The site on this target, NADH dehydrogenase [ubiquinone] 1 alpha subcomplex assembly factor 3 from Betaproteobacteria, poses a problem of mixed chemistry. Greasy side chains lie among glutamates, arginines and exposed backbone. A binder has to cover the nonpolar patches while offering partners to the polar groups it takes away from water.

The target sequence: MKFHLIQSDNKNLITGYDLNWVEVNQTRHESSLIMTSDRLFPEWSVKTINDIKENSFEAIESLDIEIILLGTGNTQQHLEPRLLEYFSKKNIAIESMSNQSACRTYNILANEERKVLLALML

The starting antibody Fv: VH: QVQLVQSGAEVKKPGASVKVSCKAFGYGLFFNSMHWVRQAPGQGLEWVGWINIEDGDTNYAQKFQGRVTMTRDTSISTAYMELSRLRSDDTAVYYCARREMLKRYLTIWGQGTMVTVSS VL: DIQMTQSPSSVSASVGDRVTIACRASESVYYLLNWYQQRPGKAPQLLIYATDKLHSGVPSRFSGSGSGTDFTLTINSLQPEDFATYYCQQFAPYLMTFGGGTKLEIK

Predicted structure:
Amino acid sequence: MKFHLIQSDNKNLITGYDLNWVEVNQTRHESSLIMTSDRLFPEWSVKTINDIKENSFEAIESLDIEIILLGTGNTQQHLEPRLLEYFSKKNIAIESMSNQSACRTYNILANEERKVLLALML
Amino acid sequence: QVQLVQSGAEVKKPGASVKVSCKAFGYGLFFNSMHWVRQAPGQGLEWVGWINIEDGDTNYAQKFQGRVTMTRDTSISTAYMELSRLRSDDTAVYYCARREMLKRYLTIWGQGTMVTVSS
Amino acid sequence: DIQMTQSPSSVSASVGDRVTIACRASESVYYLLNWYQQRPGKAPQLLIYATDKLHSGVPSRFSGSGSGTDFTLTINSLQPEDFATYYCQQFAPYLMTFGGGTKLEIK
């Protein structure tokens, strides 16, 4: 899937995706990644929902984030309630969904100037 | 803004199937799921399952595995729940309910559909 | 599976009374506990979410408390419109479970 209507001067936006890759500002990535509108962490160690630990988000602890969109691959996988509580205490809402849904939702929220982080499992 | 309108009451015989529809009005949320909850007369609420409207993935309560099928038609903003091999204890009001993204609760409910199973 | 036990199953009370409804989970549900109100012939409506947060438009006479496995809904100064059935519900994204309900009747 390619997005043709995305216009951004300084933002990281998803410009395409498929089962095994995602395209950020027309650059293809084939490994799990984390991104915000101004930061990209292209080698995230998490490949499946069961790999997630509290330290999986260590690289972004200093960032001002209100929303985490977690792409769990082709289908939605569920986060443990303990992780939901962990982020809730930090005033961060986290939602898991398919990578397709996460990519679409990220672009919408980023274009609305929300403090959103996208984390994709590839 | 979002409103859910369900199909009308149904009367079925044991062994038949029923398919209830739930049409959504209003703009959608970024993450969109439809839940189904039933209530037998004089009884409490019982969660049946949910469907992801965007990709069609489903998750059913163990009690309904093998008897329930949830589908959707995104072109008409409608979700469906089909329950097969009906028994008299499936007599209930069936609700659709939507979870808004980032919320951990159900705020938008359909009006309910009475399904009566009798011989 | 997480079992949700509500008590009492029914309570008879007068306008102006204070009513307390309990909900117990078979294992910790952390803060992920909601309360719904259902009037006869109507769909349930959200009352309280995340243990103690009032949904928009809910009167302040309603309050929730608890944590982990033990939760309470309190109605201060009961009003005529509060006669309904109340359900607790644990919310995990993969499975929801409702309590058996508490019917609040006018004395």

Every structure and binding outcome here is computed, not measured. In each round a script edits the current lead, the best design so far. Numbering runs sequentially along each chain and follows no antibody scheme. Binder residues are labelled VH or VL, and all others belong to the target.

## Round 1: VH F31L and R99H

VH Phe31, in CDR-H1, rests against Gln76 and Met97, while VH Arg99, in CDR-H3, forms a salt bridge with Glu95. With F31L and R99H, predicted binding strength is lower than for the starting design, which stays the lead.

The variant cannot be placed reliably on the target. Histidine is shorter than arginine and mostly uncharged, so a lost salt bridge is a plausible cause, though the two edits are not separated.

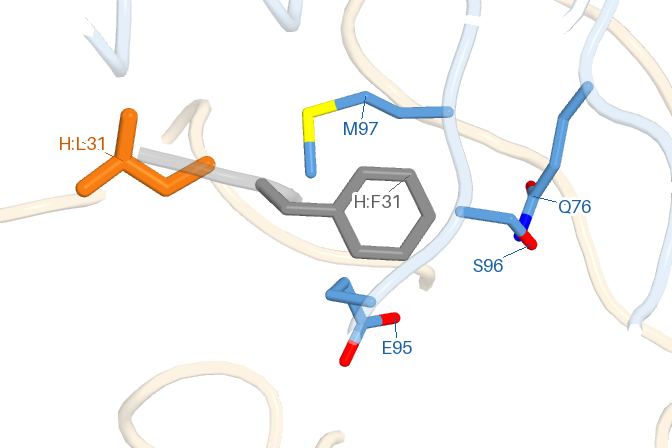
VH F31L laid onto the earlier pose, with the old side chain in gray, the new one in orange and target Gln76, Glu95 and Met97 in blue. Each close-up shows one of several predicted models, with close polar atoms joined by dashes; the description keeps to bonds found in a majority of the models.

## Round 2: VL Y30L and L32I

In CDR-L1, VL Tyr30 lies across Pro81, Arg82 and Glu85 on a target helix, and VL Leu32 touches Pro81. Together, Y30L and L32I are predicted to diminish affinity, and both are dropped.

No dependable pose emerges. Leucine may cover the helix less well than a broad ring, and isoleucine, which branches near the backbone, may fit awkwardly.

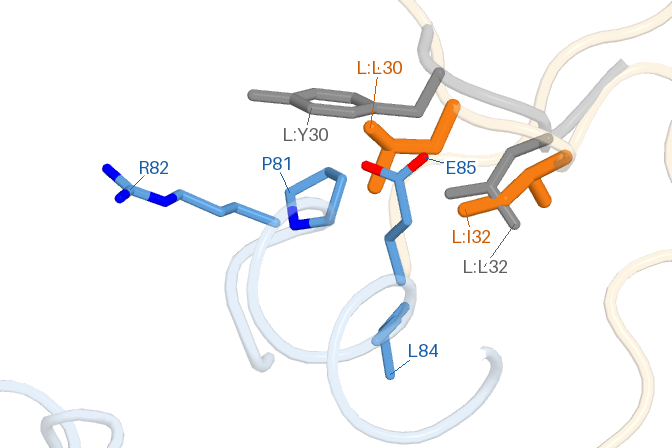
VL Y30L and L32I laid onto the earlier pose, beside target Pro81, Arg82, Leu84 and Glu85.

## Round 3: VL Y31S

VL Tyr31 leans on Glu85 and Ser88, and Y31S trades its ring for a small polar side chain. The computed verdict is that this stabilizes binding, and the variant becomes the current lead.

VL Ser31 hydrogen bonds to Glu85 through both backbone and side chain. A hydroxyl held close to the loop probably suits this carboxylate better than a bulky ring does.

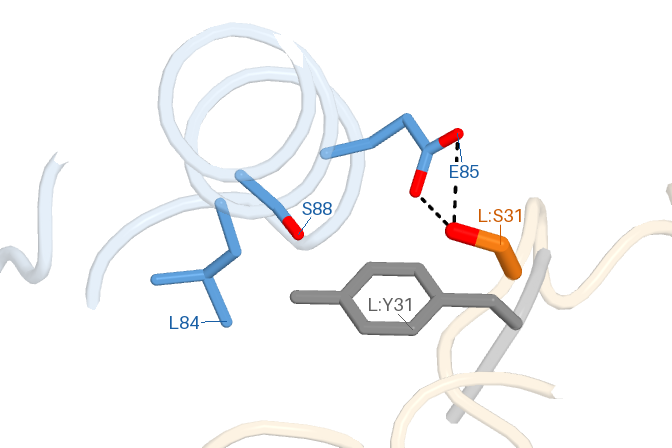
VL Y31S with target Leu84, Glu85 and Ser88.

## Round 4: VL L32F and Y94S

VL Leu32 now touches Pro81 and Leu84, and VL Tyr94, in CDR-L3, sits against His78. Compared with the current lead, L32F with Y94S is predicted to bind better, and both carry forward.

VL Phe32 spans Leu84 and Glu85, VL Ser94 keeps the His78 contact, and neighbouring VL Pro93 gains a backbone hydrogen bond to His78. The ring may cover the helix more fully, the serine may let its loop settle, or both.

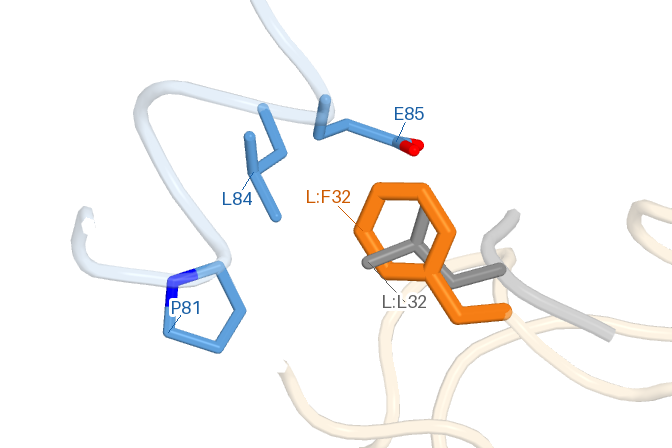
VL L32F with target Pro81, Leu84 and Glu85.

## Round 5: VH E54D, VL Y30A and F32Y

VH Glu54, in CDR-H2, hydrogen bonds to Ser101 and pairs with target Arg104. VL Tyr30 and VL Phe32 cover the helix between Pro81 and Glu85. After E54D, Y30A and F32Y, modelled binding strength is far lower than for the current lead.

The pose is too uncertain to read. Stripping one ring and adding a hydroxyl to the other could spoil the fit on the helix, but no single edit can be blamed.

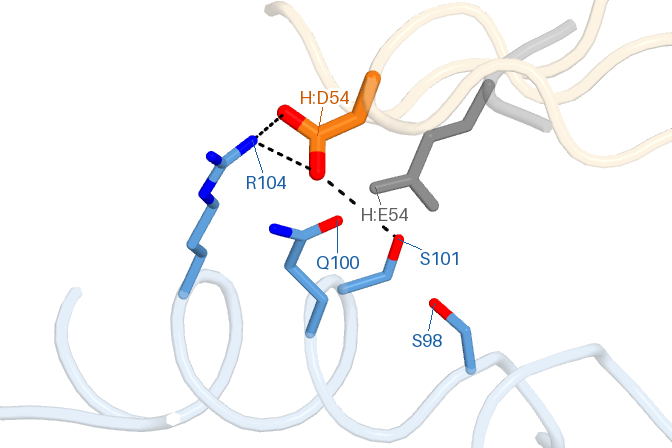
VH E54D with target Ser98, Gln100, Ser101 and Arg104.

## Round 6: VL S31F and F32I

VL Ser31 hydrogen bonds to Glu85, and VL Phe32 lies over Leu84 and Glu85. S31F and F32I, which move the ring one place along the loop, are predicted to diminish affinity sharply.

VL Phe31 only grazes those residues, and VL Ile32 reaches just Leu84. VH Arg104 also loses Leu84, and VL Pro93 loses Pro81. The relocated ring apparently replaces neither the hydrogen bond nor the original packing.

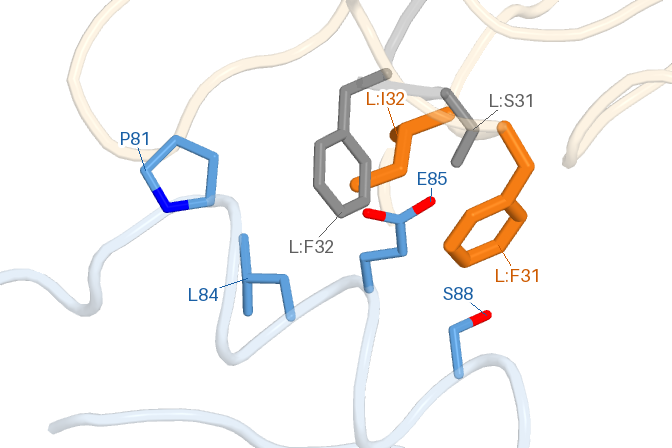
VL S31F and F32I with target Pro81, Leu84, Glu85 and Ser88.

## Round 7: VH L102I and VL S31Q

VH Leu102, in CDR-H3, nestles against the strand residues Ile67, Ala93 and Glu95, with a backbone hydrogen bond to Glu95. VL Ser31 bonds to Glu85. L102I with S31Q is computed to destabilize binding, so the lead stands.

VH Ile102 shifts to Glu66, Ile67 and Arg114 and gives up the backbone bond, while VL Gln31 bonds to Ser88 instead of Glu85. VH Arg104 loses its bond to the Ile94 backbone, and CDR-H2 contacts rearrange. Even chemically conservative edits seem able to pull loops out of position.

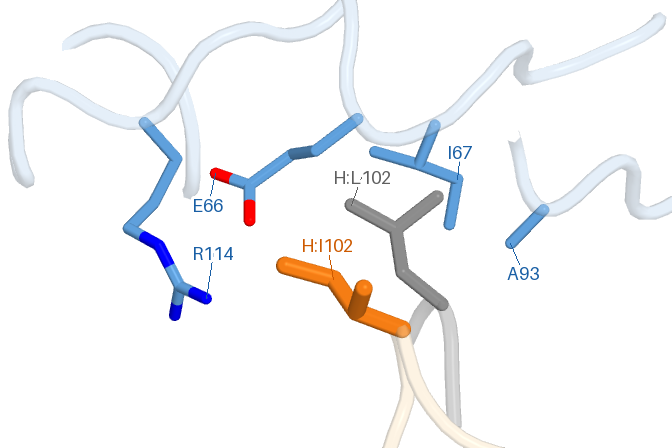
VH L102I, with the old binder laid onto the new pose, near target Glu66, Ile67, Ala93 and Arg114.

## Round 8: VH E54T and N59S, VL P93Y

VH Glu54 engages target Ser101 and Arg104, while VH Asn59 has no lasting contact. VL Pro93 touches His78, Pro81 and Leu84 and has a backbone bond to His78. Against the current lead, predicted binding with E54T, N59S and P93Y is about equivalent, and the edits are not kept.

VH Thr54 touches Ser101 but forms no salt bridge, VH Ser59 stays free, and VL Tyr93 retains only Pro81. New contacts elsewhere, including a bond from VH Asp55 to Ser98, may offset the losses.

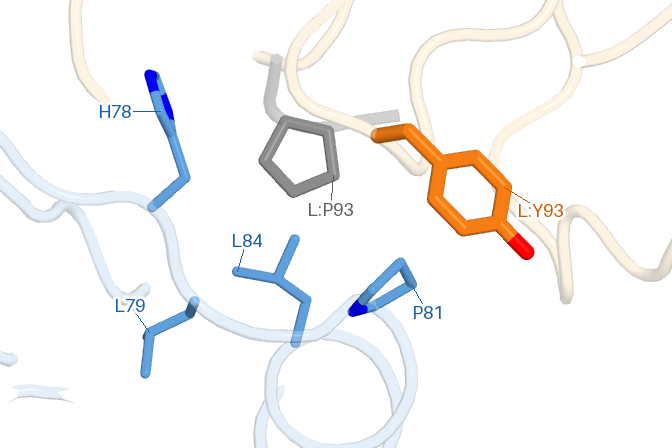
VL P93Y with target His78, Leu79, Pro81 and Leu84.

## Round 9: VH E54D and M101L, VL P93G

VH Glu54 and VL Pro93 start with those same contacts, and VH Met101, in CDR-H3, touches Glu95 and Thr105. With E54D, M101L and P93G, predicted binding strength is higher than for the current lead. All three carry forward.

VH Asp54 keeps both the hydrogen bond and the salt bridge, VH Leu101 touches only Glu95, and VL Gly93 merely brushes Pro81. Nearby, VH Asp55 gains a bond to Ser98, and VH Asp57 gains one to the Gln76 backbone. The benefit may come from CDR-H2 reseating, though which edit drives that is unclear.

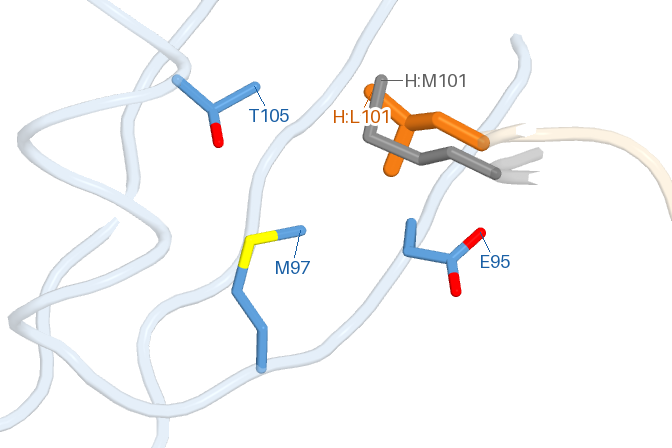
VH M101L with target Glu95, Met97 and Thr105.

## Round 10: VH N52S and D55I, VL F32Y

In CDR-H2, VH Asn52 skims Gln76 and VH Asp55 bonds to Ser98 and Ser101. VL Phe32 covers Leu84 and Glu85. N52S, D55I and F32Y are expected to diminish affinity greatly.

VH Ser52 has no stable contact, and VH Ile55 makes only glancing ones. VL Tyr32 still touches Leu84 and bonds to the backbone of Leu84 and Glu85. Leaving the target serines without their aspartate is a likely cost, and the tyrosine's new bonds may not repay burying its hydroxyl.

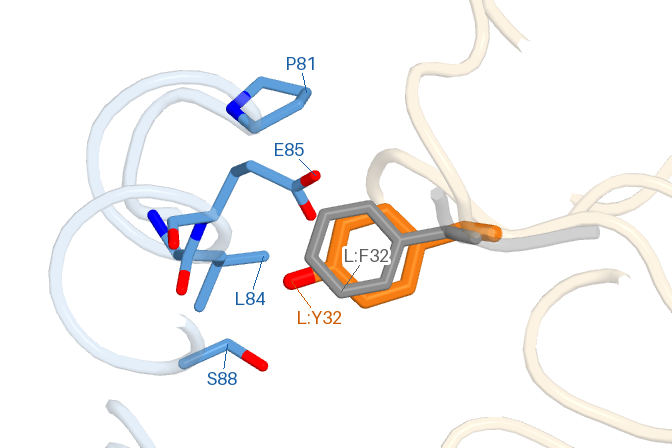
VL F32Y with target Pro81, Leu84, Glu85 and Ser88.

## Round 11: VL S31D and F32L

S31D replaces the VL serine bonded to Glu85, and F32L replaces the VL ring over Leu84 and Glu85. The modelled verdict is strongly destabilizing for binding.

VL Asp31 puts a negative charge close to Glu85, and VL Leu32 touches only Leu84. Charge repulsion probably compounds the reduced packing.

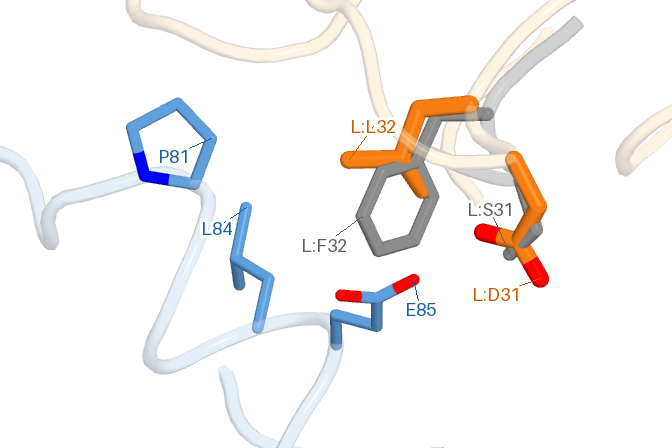
VL S31D and F32L with target Pro81, Leu84 and Glu85.

## Round 12: VL F32L

This time F32L comes alone, removing the VL ring from Leu84 and Glu85. Set against the current lead, the variant is predicted to bind worse.

VL Leu32 touches Pro81 and Leu84 but misses Glu85, suggesting that the ring's reach and flat face matter. The loss is milder than in round 11, which points to an added cost from VL S31D there.

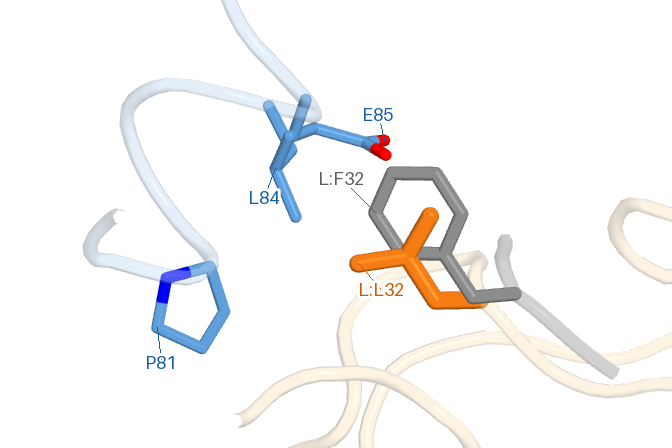
VL F32L with target Pro81, Leu84 and Glu85.

## Round 13: VH D54E, VL S31Y and F32L

These edits restore three starting residues. They replace VH Asp54, which engages target Ser101 and Arg104, along with VL Ser31 on Glu85 and VL Phe32 on Leu84 and Glu85. Computed binding strength is lower than for the current lead.

VH Glu54 keeps the same partners, although VH Asp57 loses its bond to Gln76. VL Tyr31 lies along the helix and bonds to the Leu84 backbone, while VL Leu32 touches only Pro81. Since VL F32L is unfavorable alone, this says little about the other two edits.

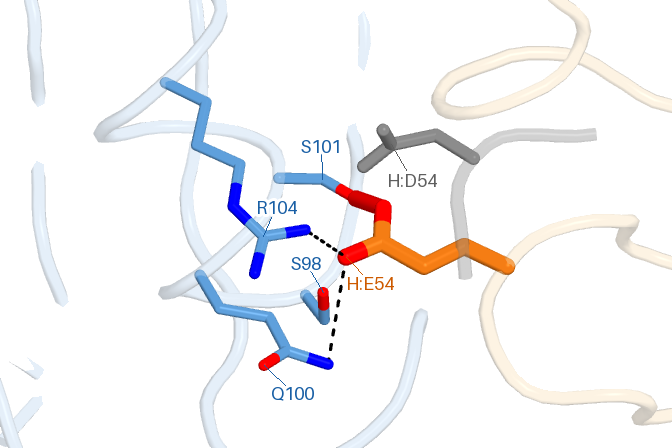
VH D54E with target Ser98, Gln100, Ser101 and Arg104.

## Round 14: VH N52S and VL H55F

VH Asn52 makes faint contact with Gln76, and VL His55, in CDR-L2, has no consistent target partner. N52S with H55F is predicted to enhance affinity, and both join the lead.

The new residues engage the target no more than the old ones did, though VH Trp50 regains contact with His78. The contacts do not clearly explain this gain, which may be indirect.

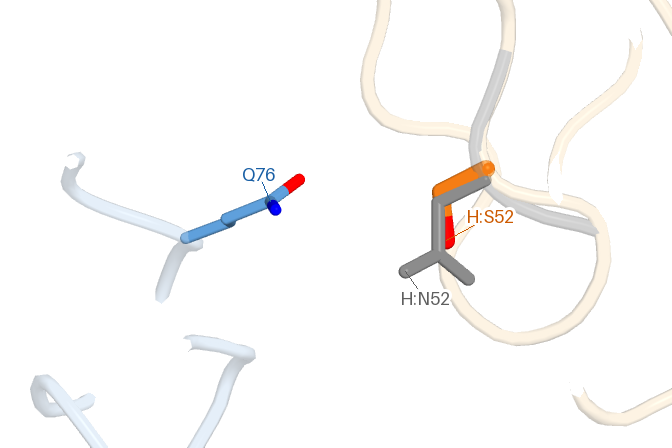
VH N52S with target Gln76.

## Round 15: VH F31T and L101G, VL F32W

By now VH Phe31 has no persistent target contact. VH Leu101 touches Glu95, and VL Phe32 covers Leu84 and Glu85. F31T, L101G and F32W are computed to be severely destabilizing for binding.

The variant's placement is uncertain. Glycine removes a side chain and may loosen CDR-H3, while tryptophan may be too large for the space beside the helix.

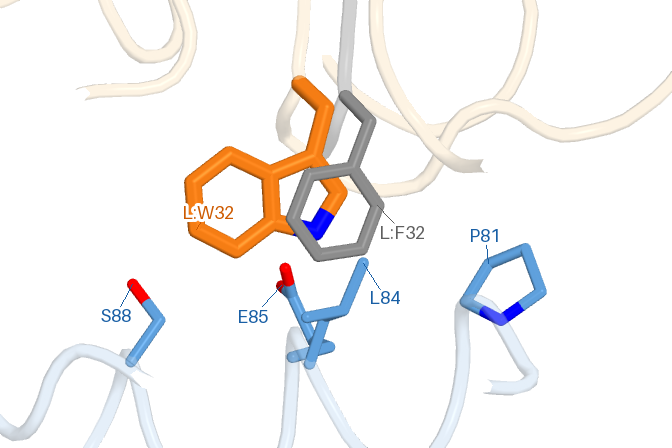
VL F32W with target Pro81, Leu84, Glu85 and Ser88.

## Round 16: VH F31I and VL S31K

F31I changes the disengaged VH Phe31, and S31K changes VL Ser31, whose backbone and side chain bond to Glu85. Relative to the current lead, predicted binding is worse.

VH Ile31 picks up Thr105, but VL Lys31 finds no stable partner. Lysine looks like a natural match for glutamate, yet it is probably too long and flexible to reproduce serine's close hydrogen bonding.

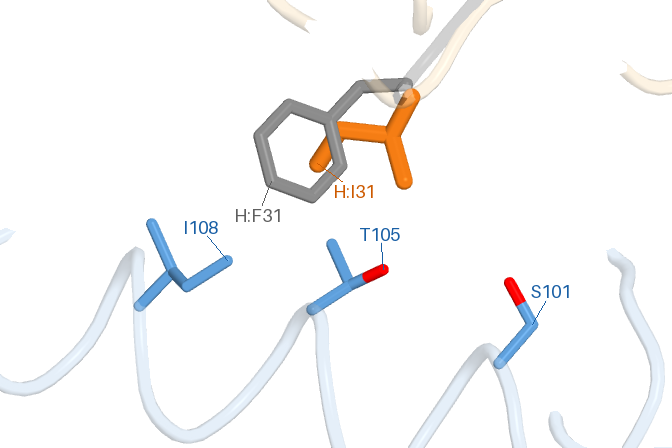
VH F31I with target Ser101, Thr105 and Ile108.

## Round 17: VH F31L, N32A and R104Y

VH Phe31 and VH Asn32 make no sustained target contact, and VH Arg104, in CDR-H3, now touches only Leu84. With F31L, N32A and R104Y, predicted binding strength is higher than for the current lead, and all three are kept.

VH Tyr104 rests on Leu84 and restores the hydrogen bond to the Ile94 backbone. VH Leu102 adds contact with Ile94, VH Trp50 reaches Gln76, and VL Gly93 makes a backbone bond to His78. The edited CDR-H1 residues remain off the target, so the tyrosine is a tempting explanation, but its effect is not isolated.

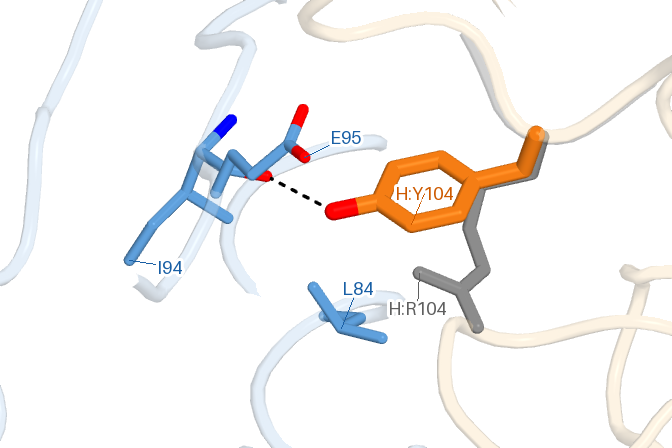
VH R104Y with target Leu84, Ile94 and Glu95.

## The resulting design

The round 17 variant is the best overall, with a confidently modelled interface and far better predicted binding than the start. It carries VH F31L, N32A, N52S, E54D, M101L and R104Y, together with VL Y31S, L32F, H55F, P93G and Y94S.

Its sequence: VH: QVQLVQSGAEVKKPGASVKVSCKAFGYGLFLASMHWVRQAPGQGLEWVGWISIDDGDTNYAQKFQGRVTMTRDTSISTAYMELSRLRSDDTAVYYCARRELLKYYLTIWGQGTMVTVSS VL: DIQMTQSPSSVSASVGDRVTIACRASESVYSFLNWYQQRPGKAPQLLIYATDKLFSGVPSRFSGSGSGTDFTLTINSLQPEDFATYYCQQFAGSLMTFGGGTKLEIK

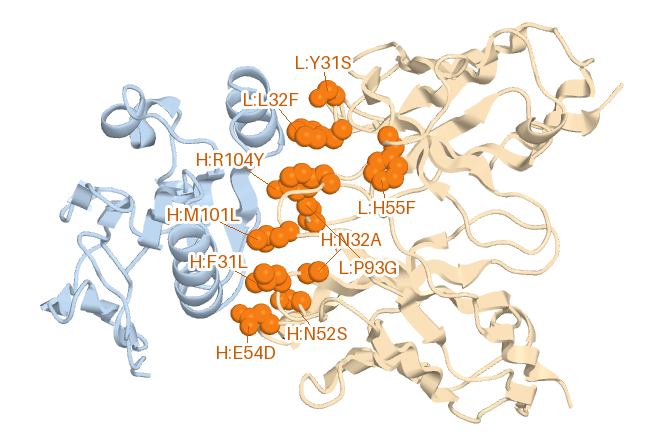
The whole final complex, with the target in pale blue, the binder in pale orange and side chains that differ from the start as orange spheres.

## What this target wants

Along the helix from Pro81 to Glu85, the predictions favor a small hydrogen bond donor between two rings: VL Tyr30, Ser31 and Phe32. The serine and phenylalanine have the firmest support, since each is tested by a lone edit.

At the strands, they favor VH Arg99 to pair with Glu95, nonpolar packing from VH Leu101 and VH Leu102, and a residue such as VH Tyr104 that covers Leu84 while bonding to the Ile94 backbone. In CDR-H2 they favor short acidic side chains, with VH Asp54 facing target Ser101 and Arg104, VH Asp55 facing Ser98, and VH Asp57 facing Gln76. VH Trp50 and small CDR-L3 residues meet His78, and VH Phe30 covers Ile108. These preferences rest on grouped edits or on modelled contacts alone.

The predictions argue against a negative charge beside Glu85, long or bulky residues at VL position 31, and leucine at VL position 32. With less certainty, they also disfavor isoleucine, tyrosine or tryptophan in place of VL Phe32, and giving up VL Tyr30, VH Asp55, VH Arg99 or VH Leu102. On this surface, the length and shape of a side chain appear to matter as much as its chemical class.